# Mutating a nanobody against ribosomal protein bS16

Target, small ribosomal subunit protein bS16: MVVIRLARHGRKNFPFYKIVVSDSRFSVKKRFIERIGFFNPFSLVKEKKFNINIDRFQYWINKGAKPSDRTRNLISKFNSIDT

Starting nanobody (VHH): EVQLQASGGGLVQAGGSLRLSCAASGRTSGIQAMAWFRQAPGKEREFVTAILTKIGLTSYTDSVKGRFTISRDNAKNTVYLEMNSLKPEDTAVYYCATSSSIDVLFGRGSEYLDYWGQGTQVTVSS

Computed backbone of the complex, before any changes:
Amino acid sequence: MVVIRLARHGRKNFPFYKIVVSDSRFSVKKRFIERIGFFNPFSLVKEKKFNINIDRFQYWINKGAKPSDRTRNLISKFNSIDT
Amino acid sequence: EVQLQASGGGLVQAGGSLRLSCAASGRTSGIQAMAWFRQAPGKEREFVTAILTKIGLTSYTDSVKGRFTISRDNAKNTVYLEMNSLKPEDTAVYYCATSSSIDVLFGRGSEYLDYWGQGTQVTVSS
Repeated sequence: MVVIRLARHGRKNFPFYKIVVSDSRFSVKKRFIERIGFFNPFSLVKEKKFNINIDRFQYWINKGAKPSDRTRNLISKFNSIDT
Repeated sequence: EVQLQASGGGLVQAGGSLRLSCAASGRTSGIQAMAWFRQAPGKEREFVTAILTKIGLTSYTDSVKGRFTISRDNAKNTVYLEMNSLKPEDTAVYYCATSSSIDVLFGRGSEYLDYWGQGTQVTVSS
């Protein structure tokens, strides 16, 4: 099963997350199919905090990929029309 | 309280096209997704497509992929469903709906929807 999930990187106390497409049978740390974005919760620069390649995300959703709970929560946060 | 007004249905021959629209009004600030469902006579209401309001990700049921396109005008709180290459099996009442959750995009169940429109009839003759 193909999933979209967060892979933690960075340092202790300064995590950085890659948004990755992977096979749910394998650890996200070992092999993933594609990186499609990032989330840096400690970025001081707003445009460097979150990014997702919408076209690649859309492609994998069309292929039946399932976002993890953490990925869905992140998407919901940045999908807010809070202008 | 969200009110939904769907329009654009009608009678069309197989292979034809229709464009549905659905305008949301009322307390729209909490909407995260808008969706189209359809119900054919004697069948359960089924997911057709959904779109996330800001990010713009979409999901389609397999039977409409490549033929139907959902889009949204955020300024008007309106979604559209462009239906091309229509088939008799597309005949149904089409309902638009809104959700305060993005989960409808992935789970596709009617249980994720908060408010529903009245529906518009689409009839595709062979």

The site on the target comprised the helical residues I54, F57, Q58, I61, N62, R72, I75, S76 and F78, and the loop residues P67, N79, S80 and I81. Numbering runs sequentially along each chain, without an antibody scheme, and all mutations were in the binder. Every complex was modeled, so structures and binding outcomes alike are predictions rather than measurements.

At the start, the binder's CDR1 hydrogen-bonded through Q32 to target S76, N79 and S80. CDR2 lay against target N79 and the helix bearing Q58, while in CDR3, I102 and F106 packed against target R72 and D103 formed a salt bridge with it. This design was the first running best.

## Round 1: Q32→A, L52→T, L57→H, T58→S

Computed binding went down with these mutations. Binder A32 could not replace the glutamine's side-chain hydrogen bonds to target S76 and S80, and S58 only grazed target Q58, to which threonine had bonded. Binder I55 also left target I75 and F78. These losses probably outweighed new contacts with target I61 and I81.

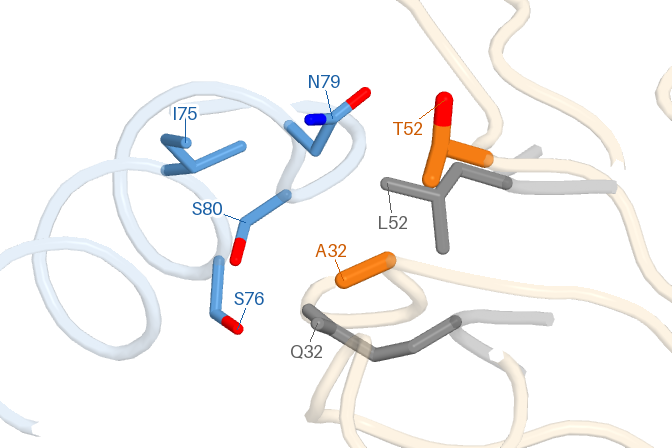
Q32→A and L52→T near target I75, S76, N79 and S80, with old side chains in gray, new ones in orange and target residues in blue. In every panel, a dashed line is a polar contact in that particular model; the text goes by what most predictions agree on, which may be fewer bonds.

## Round 2: L52→F, F106→Q

The predicted effect was strongly negative. No reliable pose emerged, leaving only the old contacts to reason from. In the binder, L52 had rested on target N79, and F106 on target I61, P67 and R72. A polar glutamine may suit that largely nonpolar patch poorly, though extra bulk at 52 could also have mattered.

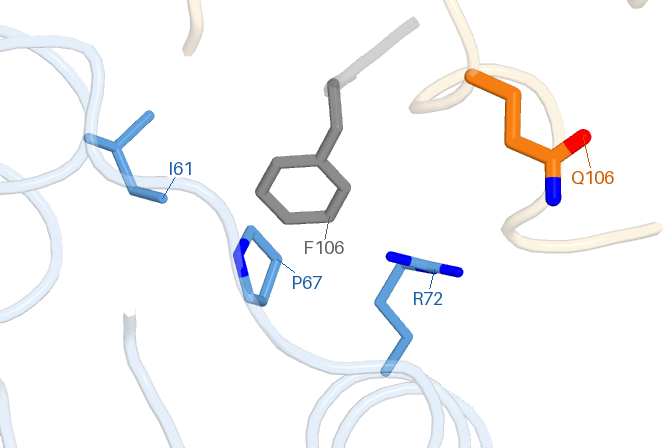
F106→Q near target I61, P67 and R72, with the variant laid onto the earlier pose.

## Round 3: I31→V, T53→G, L57→Q, T58→E

Computed binding stayed about level, and the running best was kept. Binder Q57 traded leucine's packing on target F57 and Q58 for contact with target I54 and a hydrogen bond to D55, while binder E58 had no stable partner. New backbone hydrogen bonds, including binder V31 to target I81 and binder G53 to target N79, may have offset the losses.

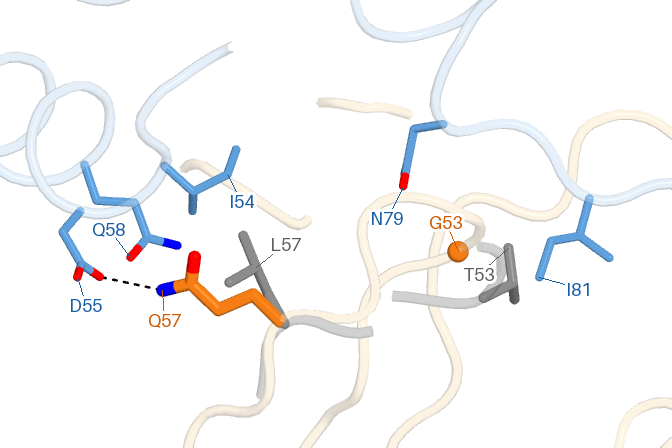
L57→Q and T53→G near target I54, D55, Q58, N79 and I81, with the old binder laid onto the new pose.

## Round 4: K54→R, I55→Y, L57→Y, I102→L

This set was computed to be highly unfavorable, and its pose was uncertain. Binder I55 had nestled against target I75, F78 and N79, and binder L57 against target F57 and Q58. Tyrosines may have been too large for these spots, but the mutations could not be judged separately.

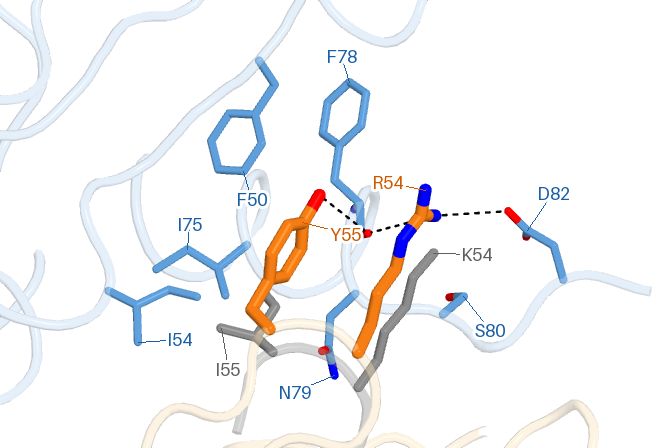
I55→Y and K54→R near target F50, I54, I75, F78 and N79.

## Round 5: T53→S, I55→V, I102→F, D103→G

Computed binding fell sharply. The model could not place the binder with confidence. Glycine at 103 necessarily removed the salt bridge to target R72, and valine at 55 offered less reach toward target I75 and F78; either might have contributed.

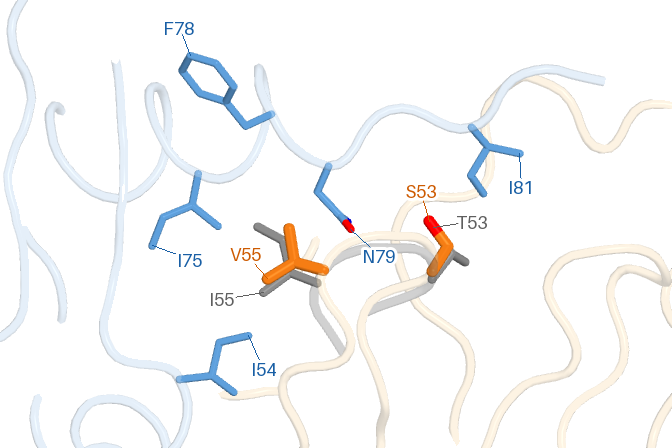
I55→V and T53→S near target I75, F78, N79 and I81.

## Round 6: I55→L, T58→Y

The calculation favored this pair, which became the running best. Binder L55 kept the isoleucine's contacts and also reached target F50. Leucine branches farther from the backbone, which may have fitted this hydrophobic cluster better. Binder Y58 exchanged threonine's hydrogen bonds to target Q58 for packing on target I54 and Q58 and a hydrogen bond to target D55.

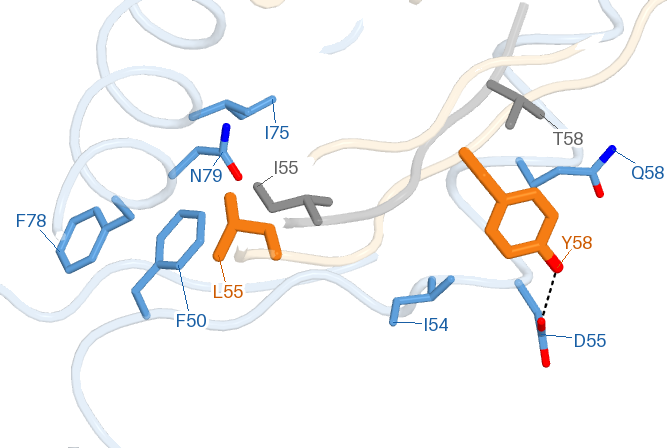
I55→L and T58→Y near target F50, I54, D55, Q58, I75 and F78.

## Round 7: Y58→P, L105→F

Here the predicted effect was negative. Binder P58 still touched target Q58 but lost the tyrosine's contacts with target I54 and D55, and binder L52 left target N79. The larger F105 reached target I61 as well as F57, apparently too little to compensate.

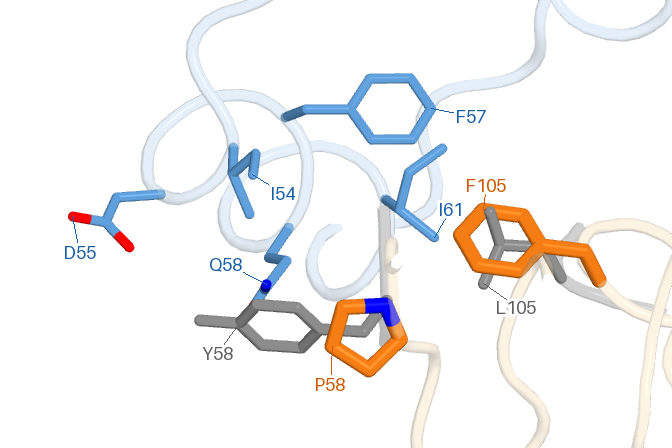
Y58→P and L105→F near target I54, D55, F57, Q58 and I61.

## Round 8: L52→A, L55→I

Computed binding went down. Binder A52 hardly reached target N79, and the restored I55 held on to N79 but lost target F50, I75 and F78. This was consistent with a preference for leucine at 55, although trimming residue 52 could also have loosened the loop.

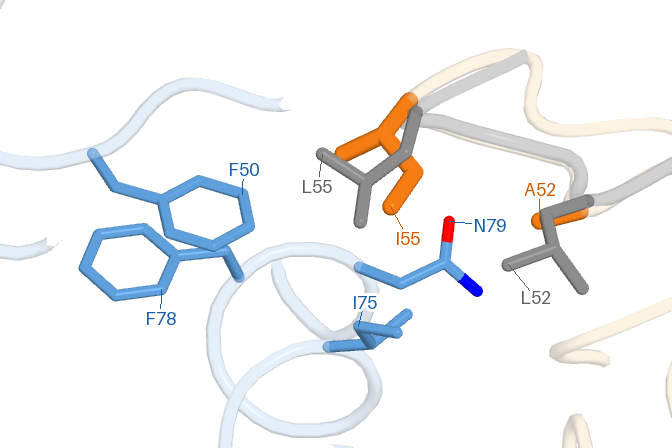
L55→I and L52→A near target F50, I75, F78 and N79.

## Round 9: L55→K, G56→A, Y58→K

The calculation strongly disfavored these mutations. No dependable pose was found. Lysine at 55 would bring a charge to target F50, I75 and F78, where leucine had packed, a plausible cost alongside losing the ring at binder position 58.

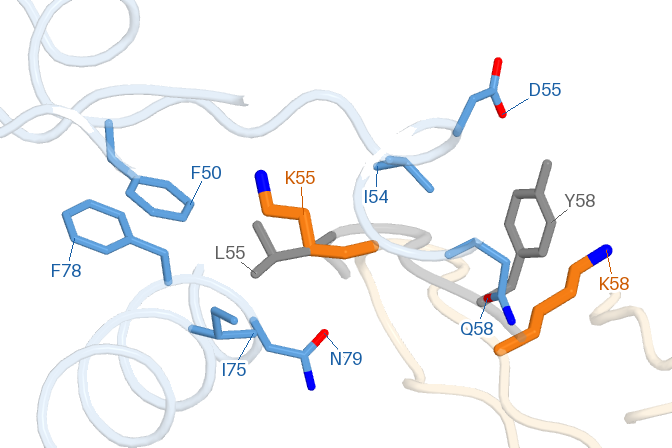
L55→K and Y58→K near target F50, I54, D55, Q58, I75 and F78.

## Round 10: K54→Y, I102→V, G107→L, E111→R

Computed binding went up, and all four mutations entered the running best. Binder Y54 kept the backbone hydrogen bond to target N79 and spread across target N79, S80 and I81, though lysine's hydrogen bond to I81 disappeared. A broad ring may suit this loop. In the binder's CDR3, V102 retained isoleucine's contacts, L107 brushed target R72 and R111 made no lasting contact. Binder F106 gained target I75 as binder L55 lost it.

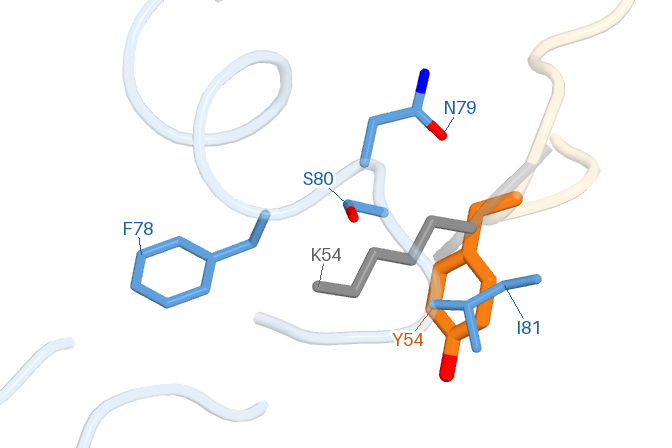
K54→Y near target F78, N79, S80 and I81.

## Round 11: Y54→F, L57→S, F106→L

These mutations were computed to be very unfavorable. The pose was unreliable, but binder L57 and F106 had both covered target F57 and I61. Shrinking them together probably left that hydrophobic surface poorly covered.

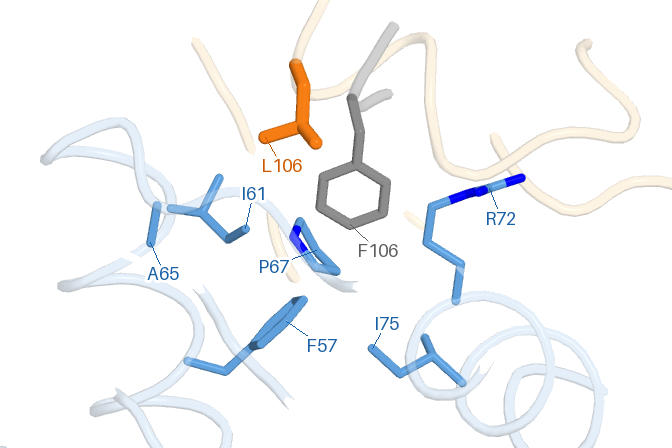
F106→L near target F57, I61, P67, R72 and I75.

## Round 12: Y54→M, L55→N

A large drop in computed binding followed. Binder M54 still touched target N79 but no longer S80 or I81. Binder N55 hydrogen-bonded to the backbone of target I75 but gave up packing on target I54, and binder L57 shifted off target Q58 and I61. The added polar bonding seemed a poor trade for the lost packing.

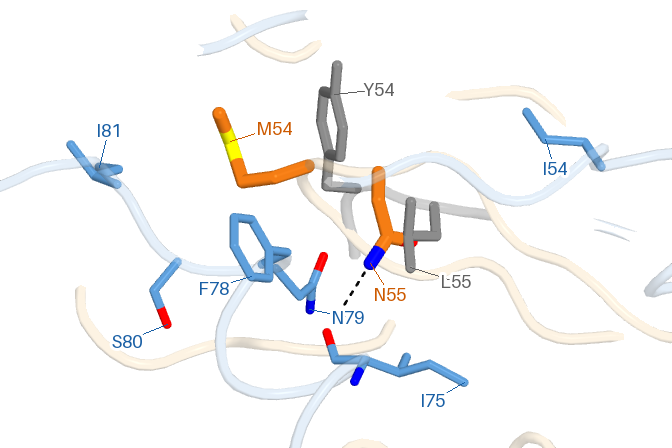
L55→N and Y54→M near target I54, I75, N79, S80 and I81.

## Round 13: Y54→F, G56→R, Y58→V, S59→L

The predicted effect was heavily negative. Binder F54 lacked tyrosine's contact with target S80, and binder V58 kept a backbone hydrogen bond to target Q58 without packing on it. Binder L57 lost target I61, while the new R56 and L59 only skimmed the surface. These modest changes did not fully explain so large a drop.

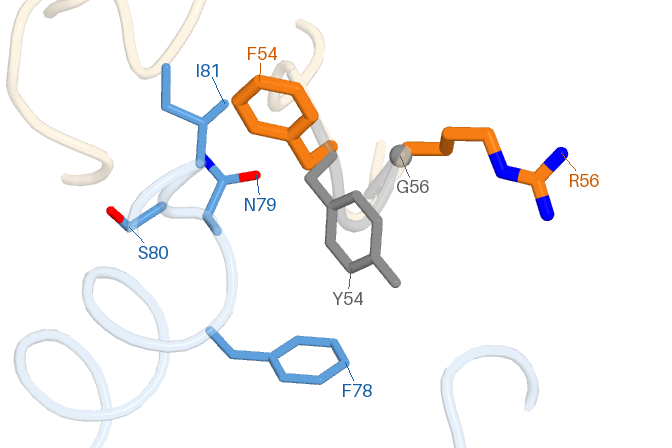
Y54→F and G56→R near target F78, N79, S80 and I81.

## Round 14: Q32→K, L55→I, Y58→T, L107→N

Computed binding went far down. Binder K32 made fewer contacts with target S76 and N79, and binder T58 replaced ring packing on target Q58 with a hydrogen bond. Although binder I55 gained target F78, the binder's L52, L57 and F106 lost target N79, I61 and I75, respectively. The cost was probably spread across the interface.

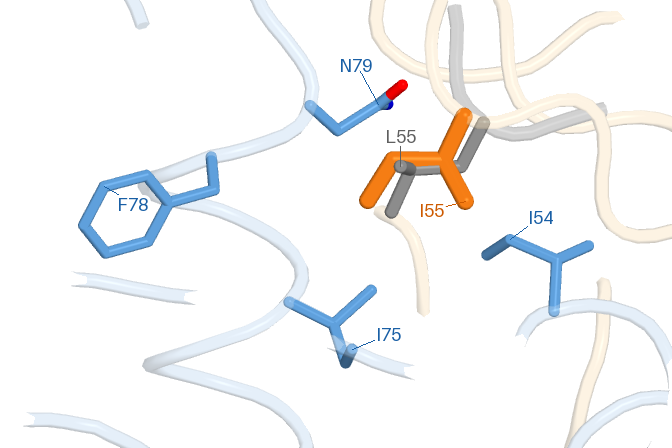
L55→I near target I54, I75, F78 and N79.

## Round 15: M34→S, L57→I, L113→I

This combination was computed to be favorable and was carried forward as the running best. Binder I57 kept target I54 and F57 while releasing Q58 and I61. Meanwhile, binder L55 regained target I75, and binder L107 settled onto target R72. Neither S34 nor I113 held a steady contact with the target, so any benefit from them was presumably indirect.

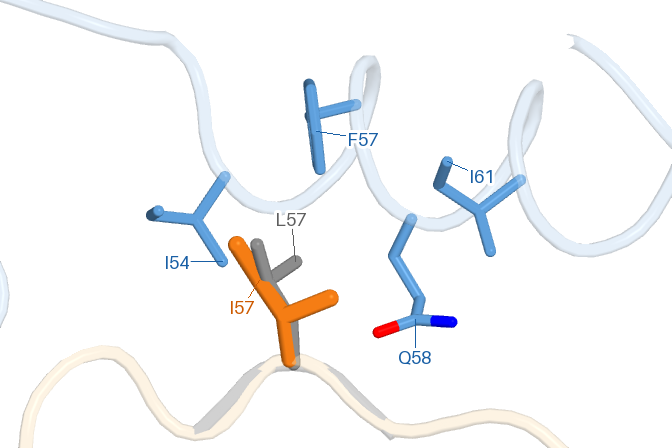
L57→I near target I54, F57, Q58 and I61.

## Round 16: Y54→F, I57→E, Y58→R

The calculation disfavored this variant by a wide margin and gave no trustworthy pose. Glutamate would place a charge where binder I57 had met target I54 and F57, which was plausibly costly. Both binder tyrosines were replaced too, so the cause remained open.

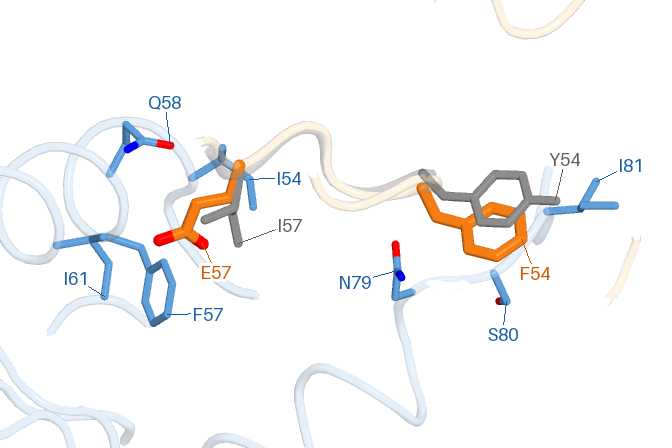
Y54→F and I57→E near target I54, F57, Q58, N79, S80 and I81, with the variant laid onto the earlier pose.

## Round 17: Q32→K, Y54→R, F106→Y

Computed binding dropped steeply. Binder R54 no longer covered target S80 and I81, and K32 lost a hydrogen bond to the target's N79 backbone. Binder Y106 lost target I75, perhaps because its hydroxyl fitted the nonpolar patch poorly, and binder L107 slipped off target R72.

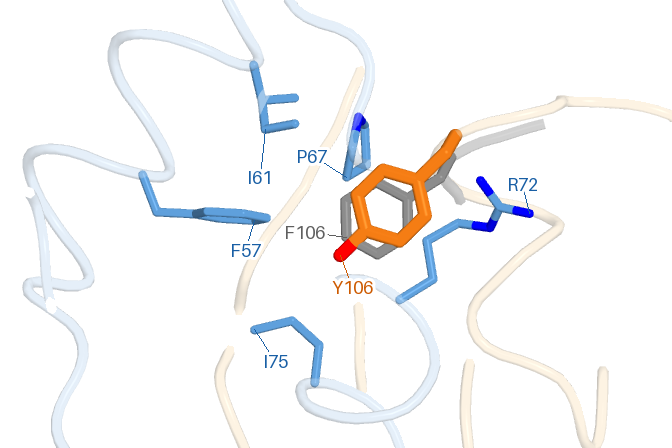
F106→Y near target F57, I61, P67, R72 and I75.

## The final design

The overall best came from round 15. It carried M34→S, K54→Y, I55→L, L57→I, T58→Y, I102→V, G107→L, E111→R and L113→I. Its computed binding was far above that of the start, and its interface was modeled with confidence.

Final sequence: EVQLQASGGGLVQAGGSLRLSCAASGRTSGIQASAWFRQAPGKEREFVTAILTYLGIYSYTDSVKGRFTISRDNAKNTVYLEMNSLKPEDTAVYYCATSSSVDVLFLRGSRYIDYWGQGTQVTVSS

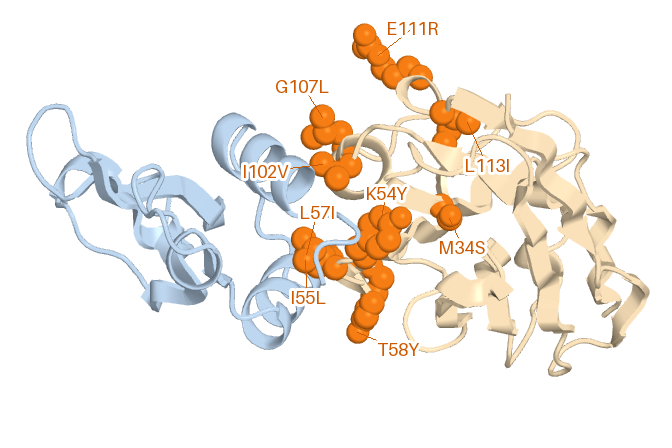
The whole final complex, with the target in pale blue, the binder in pale orange and side chains that differ from the start as orange spheres.

## What this target wants from a binder

The predictions favored hydrophobic cover of the target's helices, bordered by hydrogen bonds. Binder L55 packed on target I54, I75 and F78, binder I57 on target I54 and F57, and binder F106 on target F57, I61, P67, R72 and I75. Tyrosine was favored at binder 54, over target N79, S80 and I81, and at binder 58, against target Q58.

Target N79 was a hub, hydrogen-bonding to the binder's backbone at 32, 54 and 55 and packing against binder L52. The favored designs also kept binder Q32 bonded to target S76, binder K65 bonded to the backbone of target N62, and binder D103 paired with target R72, which the aliphatic V102 and L107 finally flanked.

The predictions argued against charged or polar residues at binder 55, a charge at 57, and replacing Q32, F106 or either tyrosine once present. Because mutations always came in groups, these preferences remain inferences about individual positions.